Scientist: What part of the target does the binder cover?

Colleague: The target is an anti-sigma factor antagonist from the PVC group of bacteria. The binder, a nanobody, covers a patch of helices and adjoining loops where hydrophobic side chains lie beside polar and positively charged ones. Nothing here is measured: the structures are predicted, and a model's scoring of the interface decides each outcome.

Scientist: Here is the target sequence: MKIEVRNESGVAIIKPDGRMDFNALSEFTGALNRSIQEGANKILIDFSSLEYMSSAGIRALMEGMKRLEPRHGVMAFCDLHPQIKELFEVVQLNKIFPIYSSEFEALDALMS

And the starting nanobody: EVQLVESGGGLVQAGGSLRLSCVASGITLENNIVAWYRQPPGNERDWVATILSDFTFYADSVKGRFTVSRDNAKNTLYLQMNSLEPEDTATYYCWDYDANIWGQGTLVTVSS

The two are predicted to dock like this:
């Protein structure tokens, strides 16, 4: 799995490419934790190239959110493939995290 | 090899309670997304409740009446159902997300 990390207008954008199974989770968690440690308070995770995510991946997202809460930080998502969107709905993460249809819409919301 | 087996269903009067169990073998439930679904007679399978680590999530129709829990030592998922209504009549299934497996189901009938 490849992970792109960039910053745009005060938003840290993390884009995993491939499958977030058990073996790839440490790379994703590392990128997420590093962005938070470097002071990011607005994190956008672009799932346009994410094909699969395990229960461990979901737990990593929730732990990241817990780290942002004391700083009033935001974790948001965009471009969920249908299978990932259904996963979020089954565990009601769509009621916890802001989810956008595109990176453009997400950035527009996060910058306002 | 990998199995989920539900039990605890039966006939109960409206206002009564039942506790369902789902015993897993071949997988460990502790860190997985594990959920209860139900299929009312002649209807589609509906989500009921999910447990992930220490997080629990509930469909609006059962919130406050049902409690999902897990006993890690017994590798068992539970659904405590209180204040049962005739509309709760269904076959109840447990589901493990990571393995994408379902139990055989246990029938709950709530009479008025």
């Amino acid at each position: 799995m490849k992970i792109e990390v960039r910053n745009e207008s005060g938003v840290a954008i993390i884009k995993p490419d491939g499958r977030m199974d058990f073996n790839a989770l440490s790379e994703f968690t590392g990128a997420l934790n590093r962005s938070i440690q470097e002071g990011a308070n607005k994190i956008l995770i672009d799932f346009s190239s994410l094909e699969y995510m395990s229960s461990a991946g979901i737990r990593a997202l929730m732990e990241g959110m817990k780290r942002l809460e004391p700083r009033h930080g935001v974790m948001a998502f965009c471009d969920l493939h249908p299978q990932i969107k259904e996963l979020f709905e089954v565990v009601q993460l769509n009621k916890i995290f802001p989810i956008y249809s595109s990176e453009f819409e997400a950035l527009d919301a996060l910058m306002s | 090899e990998v199995q989920l087996v539900e039990s605890g269903g039966g006939l109960v009067q409206a206002g009564g309670s039942l506790r369902l169990s789902c015993v897993a073998s071949g997988i460990t439930l502790e860190n997985n997304i594990v959920a209860w679904y139900r299929q009312p007679p002649g209807n589609e399978r509906d989500w009921v409740a999910t447990i992930l680590s220490d997080f629990t999530f509930y469909a609006d129709s059962v919130k406050g009446r049902f409690t999902v829990s897990r006993d890690n030592a017994k590798n068992t998922l539970y659904l405590q159902m209180n204040s049962l209504e005739p509309e709760d009549t269904a076959t109840y299934y447990c589901w493990d997300y990571d393995a994408n497996i379902w139990g055989q189901g246990t029938l709950v009938t709530v009479s008025s």

Numbering is sequential along each chain, with no antibody scheme, and each step is compared with the baseline, the best design so far. What happens with Y97F/D98R, in CDR3?

Colleague: It is a large predicted loss. The binder's Tyr97 lies against target Tyr52, Met53, Ser54 and Leu87 and hydrogen-bonds to the Met53 backbone. Its neighbor Asp98 bonds to both the side chain and backbone of target Ser55. With a hydroxyl removed and a charge reversed, the model cannot place the binder reliably, and the two effects can't be separated.

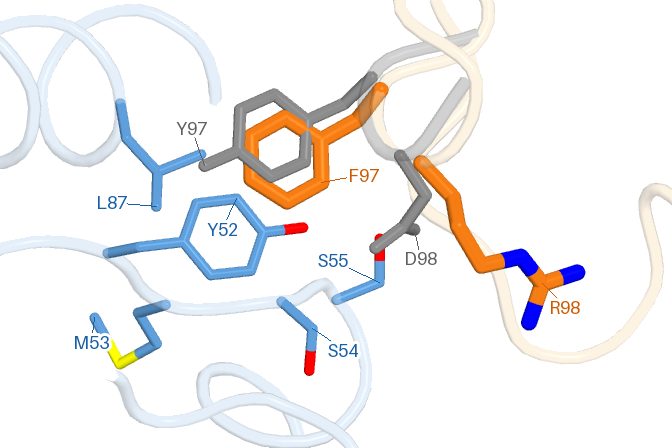
Y97F/D98R laid onto the earlier pose, with old side chains gray, new ones orange, and target Tyr52, Met53, Ser54, Ser55 and Leu87 blue. Here and below, any dashes link polar atoms that lie close in one sampled model; the text goes by what most predictions agree on, which may be fewer bonds.

Scientist: What about N31M/Y58W, in CDR1 and CDR2?

Colleague: That is expected to be a weaker binder. Met31 keeps the backbone hydrogen bond to target Arg59 but loses Asn31's packing against it. The binder's Tyr58 only grazes target Gln92, and tryptophan finds no lasting partner, so the added bulk seems to buy nothing.

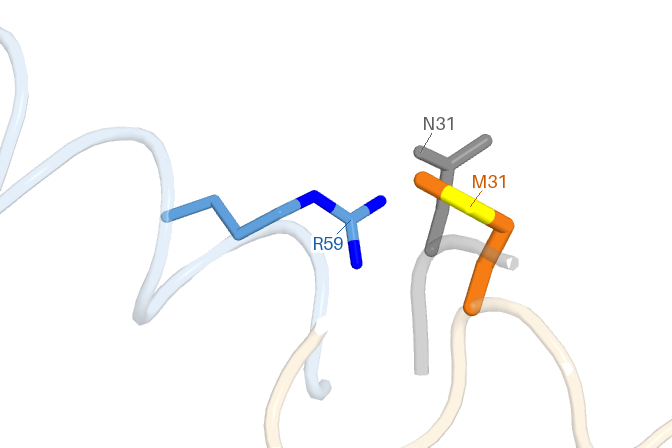
N31M beside target Arg59.

Scientist: And D98L alone?

Colleague: It is far inferior by the score, with no dependable pose. Leucine is roughly aspartate's size but its side chain cannot accept hydrogen bonds, which suggests that the bonds to target Ser55 help anchor the binder.

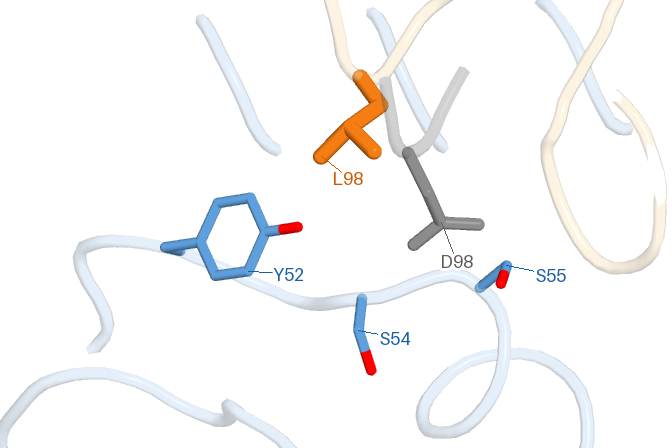
D98L with target Tyr52, Ser54 and Ser55.

Scientist: How does I33H/Y58L, in CDR1 and CDR2, fare?

Colleague: The predicted loss is large, and the binder's placement is again uncertain. Its Ile33 nestles against target Ser55, Ile58 and Val91, with a backbone bond to Ser55. A polar ring may suit that largely hydrophobic spot poorly, though the peripheral Tyr58 changes too.

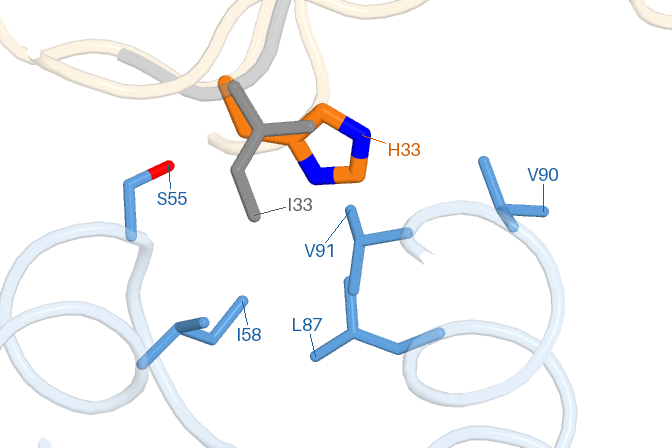
I33H among target Ser55, Ile58, Leu87, Val90 and Val91.

Scientist: What does F55Y do in CDR2?

Colleague: It gives a predicted gain and becomes the baseline. The binder's Phe55 rests on target Met62 and Lys66. Tyrosine keeps the ring against Met62 and adds a hydrogen bond to Lys66, so its hydroxyl appears useful where a hydrophobic surface meets a charged edge.

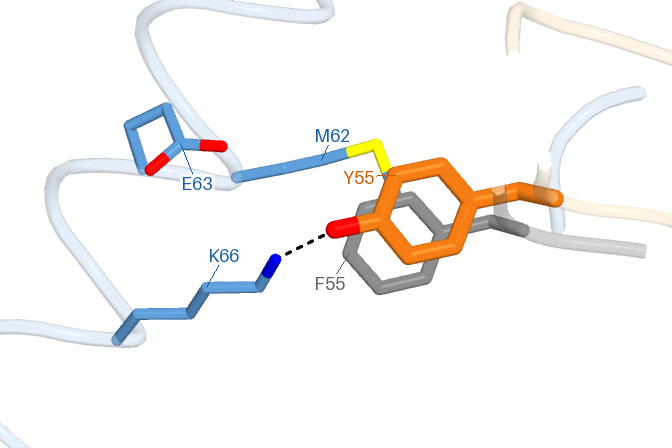
F55Y with target Met62, Glu63 and Lys66.

Scientist: Back in CDR3, how about D98H?

Colleague: It is inferior by the score. In this baseline Asp98 bonds to target Tyr52 and Ser55, and histidine keeps only the Tyr52 bond. Binder residues 31 and 53 find new hydrogen bonds, but Ile33 loses its hold on target Ser55 and Ile58. The disturbance seems to spread beyond CDR3.

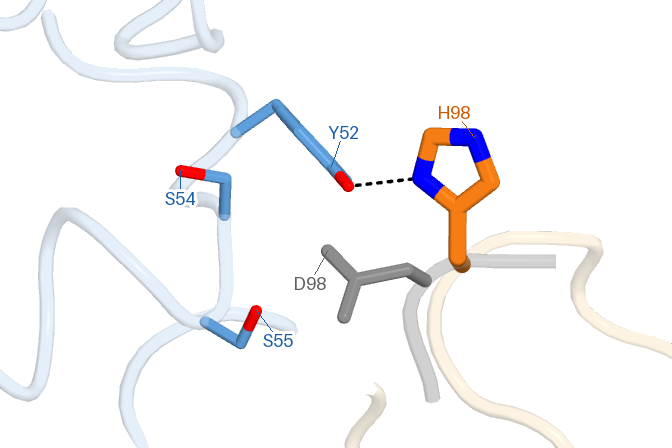
D98H near target Tyr52, Ser54 and Ser55.

Scientist: And I33L/F57I, in CDR1 and CDR2?

Colleague: A weaker binder is expected. Leu33 still touches target Ile58 and Val91 but lacks the bond to Ser55. Binder position 57 leaves target Val91 and Gln92 for Ile96. Despite new contacts around target Val90, the binder's Thr50 and Tyr55 lose their hydrogen bonds. Keeping side chains hydrophobic apparently doesn't guarantee the same fit.

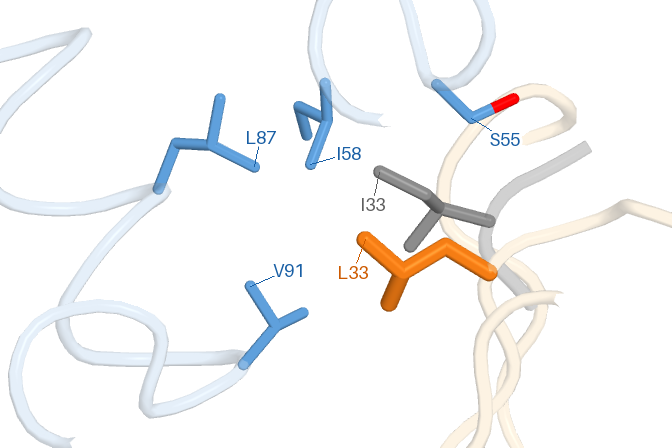
I33L with target Ser55, Ile58, Leu87 and Val91.

Scientist: What comes of N31G/S53D, in the same two loops?

Colleague: It is superior by the score, and both changes carry forward. Gly31 keeps the backbone bond to target Arg59, which needs no side chain. The binder's Ser53 only brushes that arginine, whereas Asp53 forms a salt bridge with it. The charge pair is the likely benefit, but neither change is tried alone.

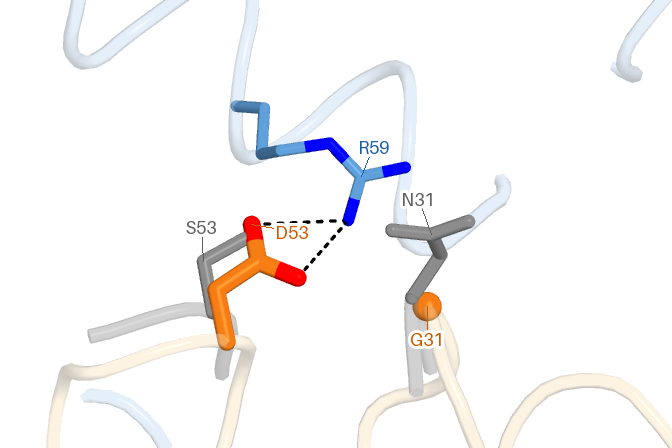
N31G/S53D around target Arg59.

Scientist: Next is L52Y/Y55F, both in CDR2.

Colleague: That brings a predicted loss. Like Leu52, the binder's new tyrosine contacts target Ile58, and it adds a bond to the target's Ser55 backbone. But Phe55 holds neither target Met62 nor Lys66, and the binder's Gly31 and Ile33 lose their backbone bonds. The larger ring may be displacing CDR1.

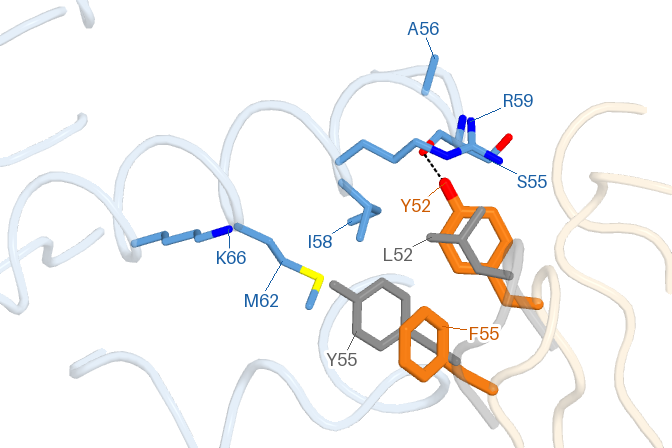
L52Y/Y55F with target Ser55, Ala56, Ile58, Arg59, Met62 and Lys66.

Scientist: What about Y58S, further along CDR2?

Colleague: The prediction is essentially unchanged, so the baseline keeps Tyr58. Here the position bonds to target Gln92 through its backbone, which serine does equally well. The ring seems dispensable.

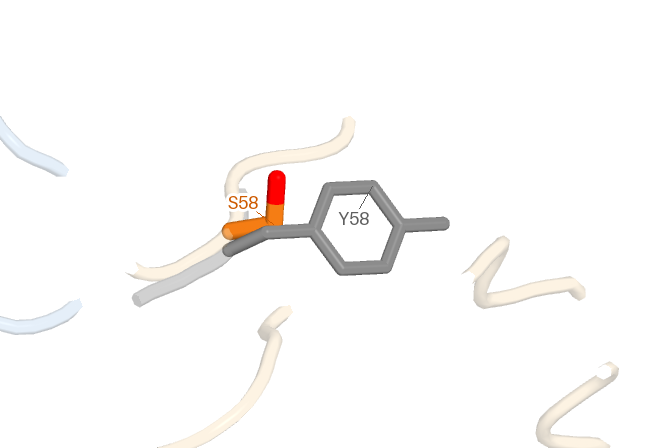
Y58S, with no target residue close enough to be drawn.

Scientist: How does D98I turn out?

Colleague: It is expected to be a much weaker binder. Isoleucine gives up the aspartate's bonds to target Ser55 and merely skims target Tyr52. The binder's CDR1 contacts rearrange, with Ile33 leaving target Ile58 for Leu87. As with leucine, a hydrocarbon side chain seems a poor match for this polar site.

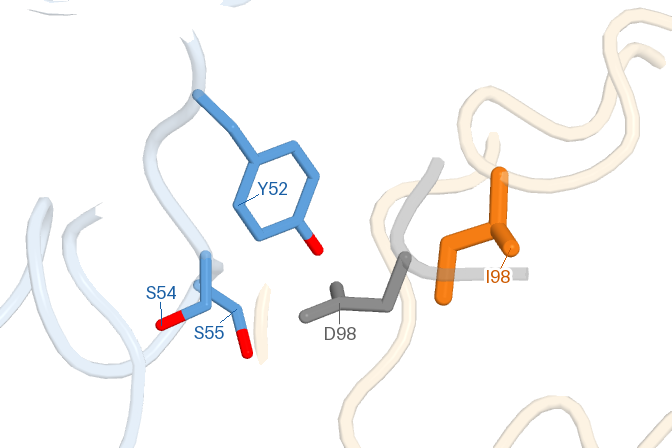
D98I beside target Tyr52, Ser54 and Ser55.

Scientist: And F57L, in CDR2?

Colleague: By the score, it is far inferior. Phe57 spans target Val91 and Gln92, while leucine reaches only Val91. The binder's framework Trp47 also loses target Val90, its Leu52 loses Ile58, and its Tyr58 loses Gln92. Reach toward Gln92 may help seat this side of the interface.

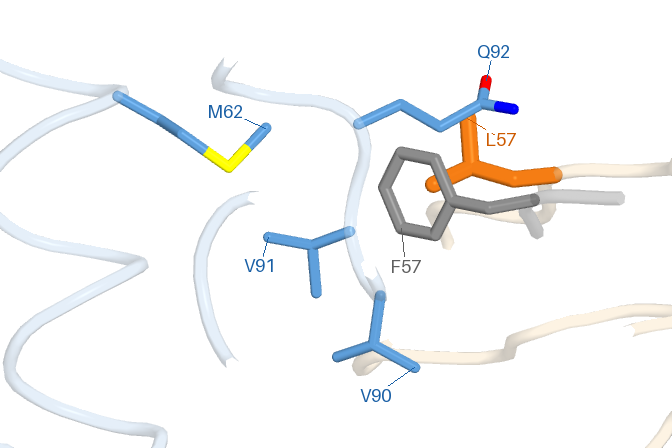
F57L with target Met62, Val90, Val91 and Gln92.

Scientist: What does I33Y do in CDR1?

Colleague: The result is a predicted loss. Tyrosine retains the backbone bond to target Ser55 and the contact with Val91, but no longer meets Ile58. The binder's Thr50 also loses its bond to the target's Val90 backbone. This spot probably fits isoleucine's compact, branched shape better than a ring.

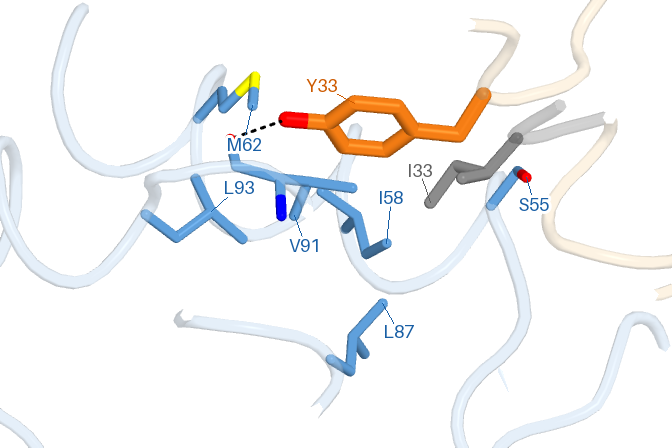
I33Y among target Ser55, Ile58, Met62, Leu87, Val91 and Leu93.

Scientist: How about Y55R/D98G, in CDR2 and CDR3?

Colleague: The pair is inferior by the score. Arg55 still lies on target Met62, but trades a hydrogen bond to Lys66 for a positive charge close to that lysine. Gly98 drops the bonds to target Ser55, and the binder's Ile33 loosens again. Either repulsion or the missing aspartate could be responsible.

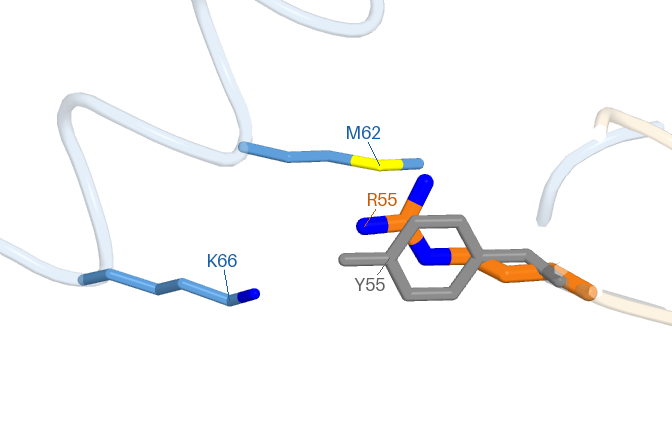
Y55R near target Met62 and Lys66.

Scientist: And V34N/F57R, in CDR1 and CDR2?

Colleague: This is expected to be a stronger binder, and it becomes the baseline. Position 34 has no persistent target contact before or after. Arg57 leaves target Val91 but stays against Gln92, which isoleucine and leucine fail to do. The binder's Thr50 and Tyr55 now meet Val91, and Tyr55 bonds to its backbone instead of to Lys66. That repacking may outweigh lost contacts at binder Trp47 and Tyr58, though an indirect effect of Asn34 can't be excluded.

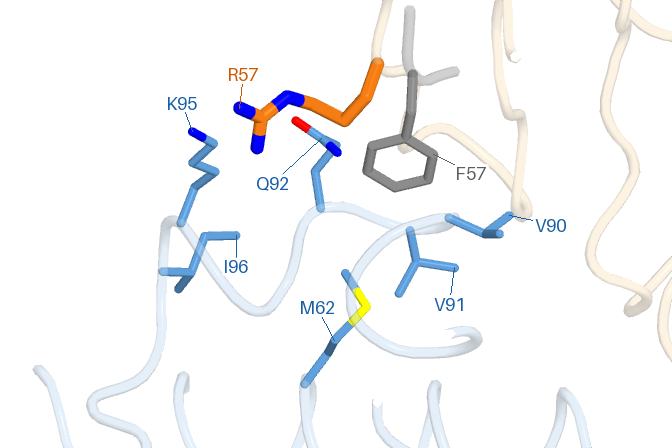
F57R with target Met62, Val90, Val91, Gln92, Lys95 and Ile96.

Scientist: What does Y97F do on its own?

Colleague: It causes a large predicted loss. The ring still sits against target Ser54 and Leu87, but the hydrogen bond to the Met53 backbone disappears. Since only a hydroxyl is removed, that bond looks central to the interface.

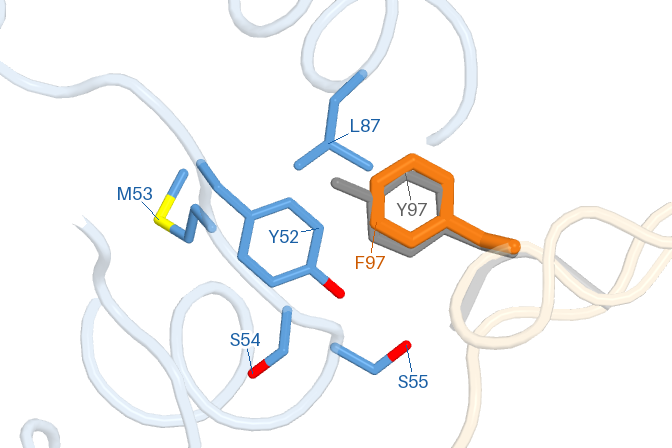
Y97F with target Tyr52, Met53, Ser54, Ser55 and Leu87.

Scientist: What about I33L/Y55F?

Colleague: A much weaker binder is expected. Leu33 keeps its backbone bond to target Ser55 but slips off Ile58. Phe55 stays on target Met62 and Ile96 while losing Val91, including the hydrogen bond. The binder's Thr50 releases target Val90, and its Arg57 shifts from Gln92 to Ile96. Two conservative changes seem to unsettle the whole hydrophobic patch, in unknown shares.

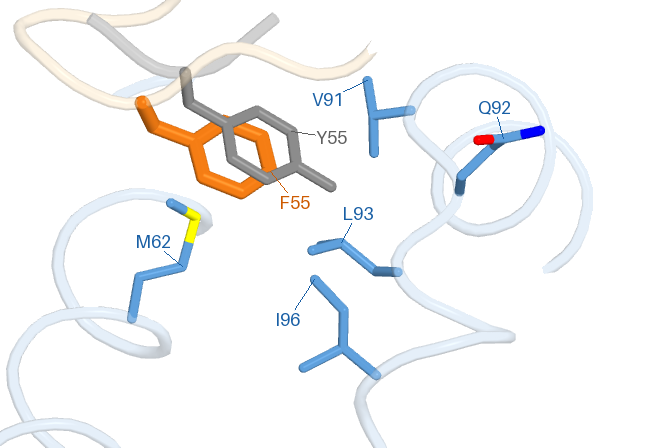
Y55F with target Met62, Val91, Gln92, Leu93 and Ile96.

Scientist: And L52F/Y55P, in CDR2?

Colleague: It is far inferior by the score. Phe52 keeps leucine's contacts with target Ile58 and Arg59 and adds Ser55, but Pro55 makes none of the tyrosine's contacts. The binder's Ile33 and Thr50 lose packing too. Proline may distort the loop, and phenylalanine may crowd its neighbors.

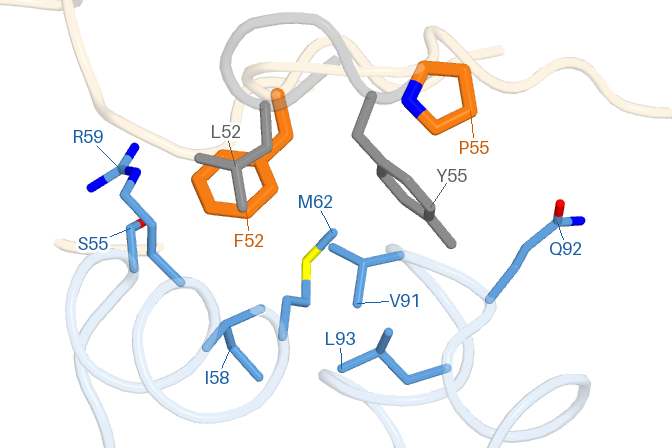
L52F/Y55P with target Ser55, Ile58, Arg59, Met62, Val91, Gln92 and Leu93.

Scientist: Which design comes out best overall?

Colleague: The one carrying N31G/V34N/S53D/F55Y/F57R. It is expected to be a much stronger binder than the start, and its interface is modelled with confidence. Its sequence is: EVQLVESGGGLVQAGGSLRLSCVASGITLEGNINAWYRQPPGNERDWVATILDDYTRYADSVKGRFTVSRDNAKNTLYLQMNSLEPEDTATYYCWDYDANIWGQGTLVTVSS

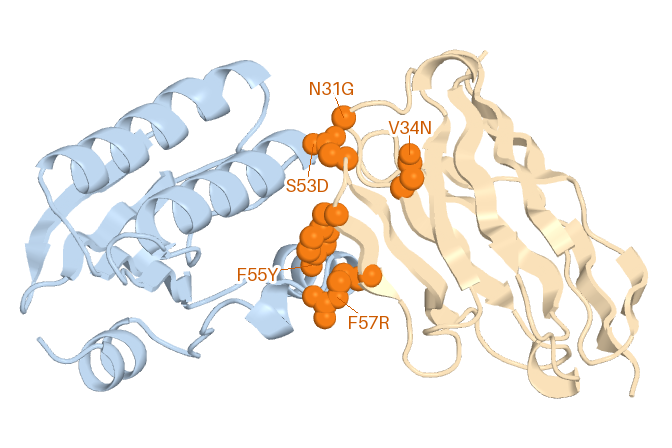
The final complex, with the target pale blue, the binder pale orange, and side chains that differ from the start as orange spheres.

Scientist: So what does this target want from a binder?

Colleague: The predictions favor precise hydrogen bonds around a closely fitted hydrophobic center. In CDR3, that means Tyr97 bonding to the target's Met53 backbone and Asp98 bonding to target Ser55. In the center, they favor the binder's Ile33 and Leu52 against target Ile58, and its Thr50 bonded to the target's Val90 backbone.

They also favor an acidic binder residue 53 facing target Arg59, and a tyrosine at 55 that covers target Met62, Val91 and Ile96 while offering a hydrogen bond. Binder position 57 seems to need enough reach to lie along target Gln92, while 31 and 58 tolerate small residues.

The changes they disfavor are replacing the binder's Asp98 or Ile33, removing the hydroxyl from Tyr97 or Tyr55, and putting leucine or isoleucine at 57. Rings at binder position 52, and proline or arginine at 55, also look unfavorable, though those appear only alongside other changes.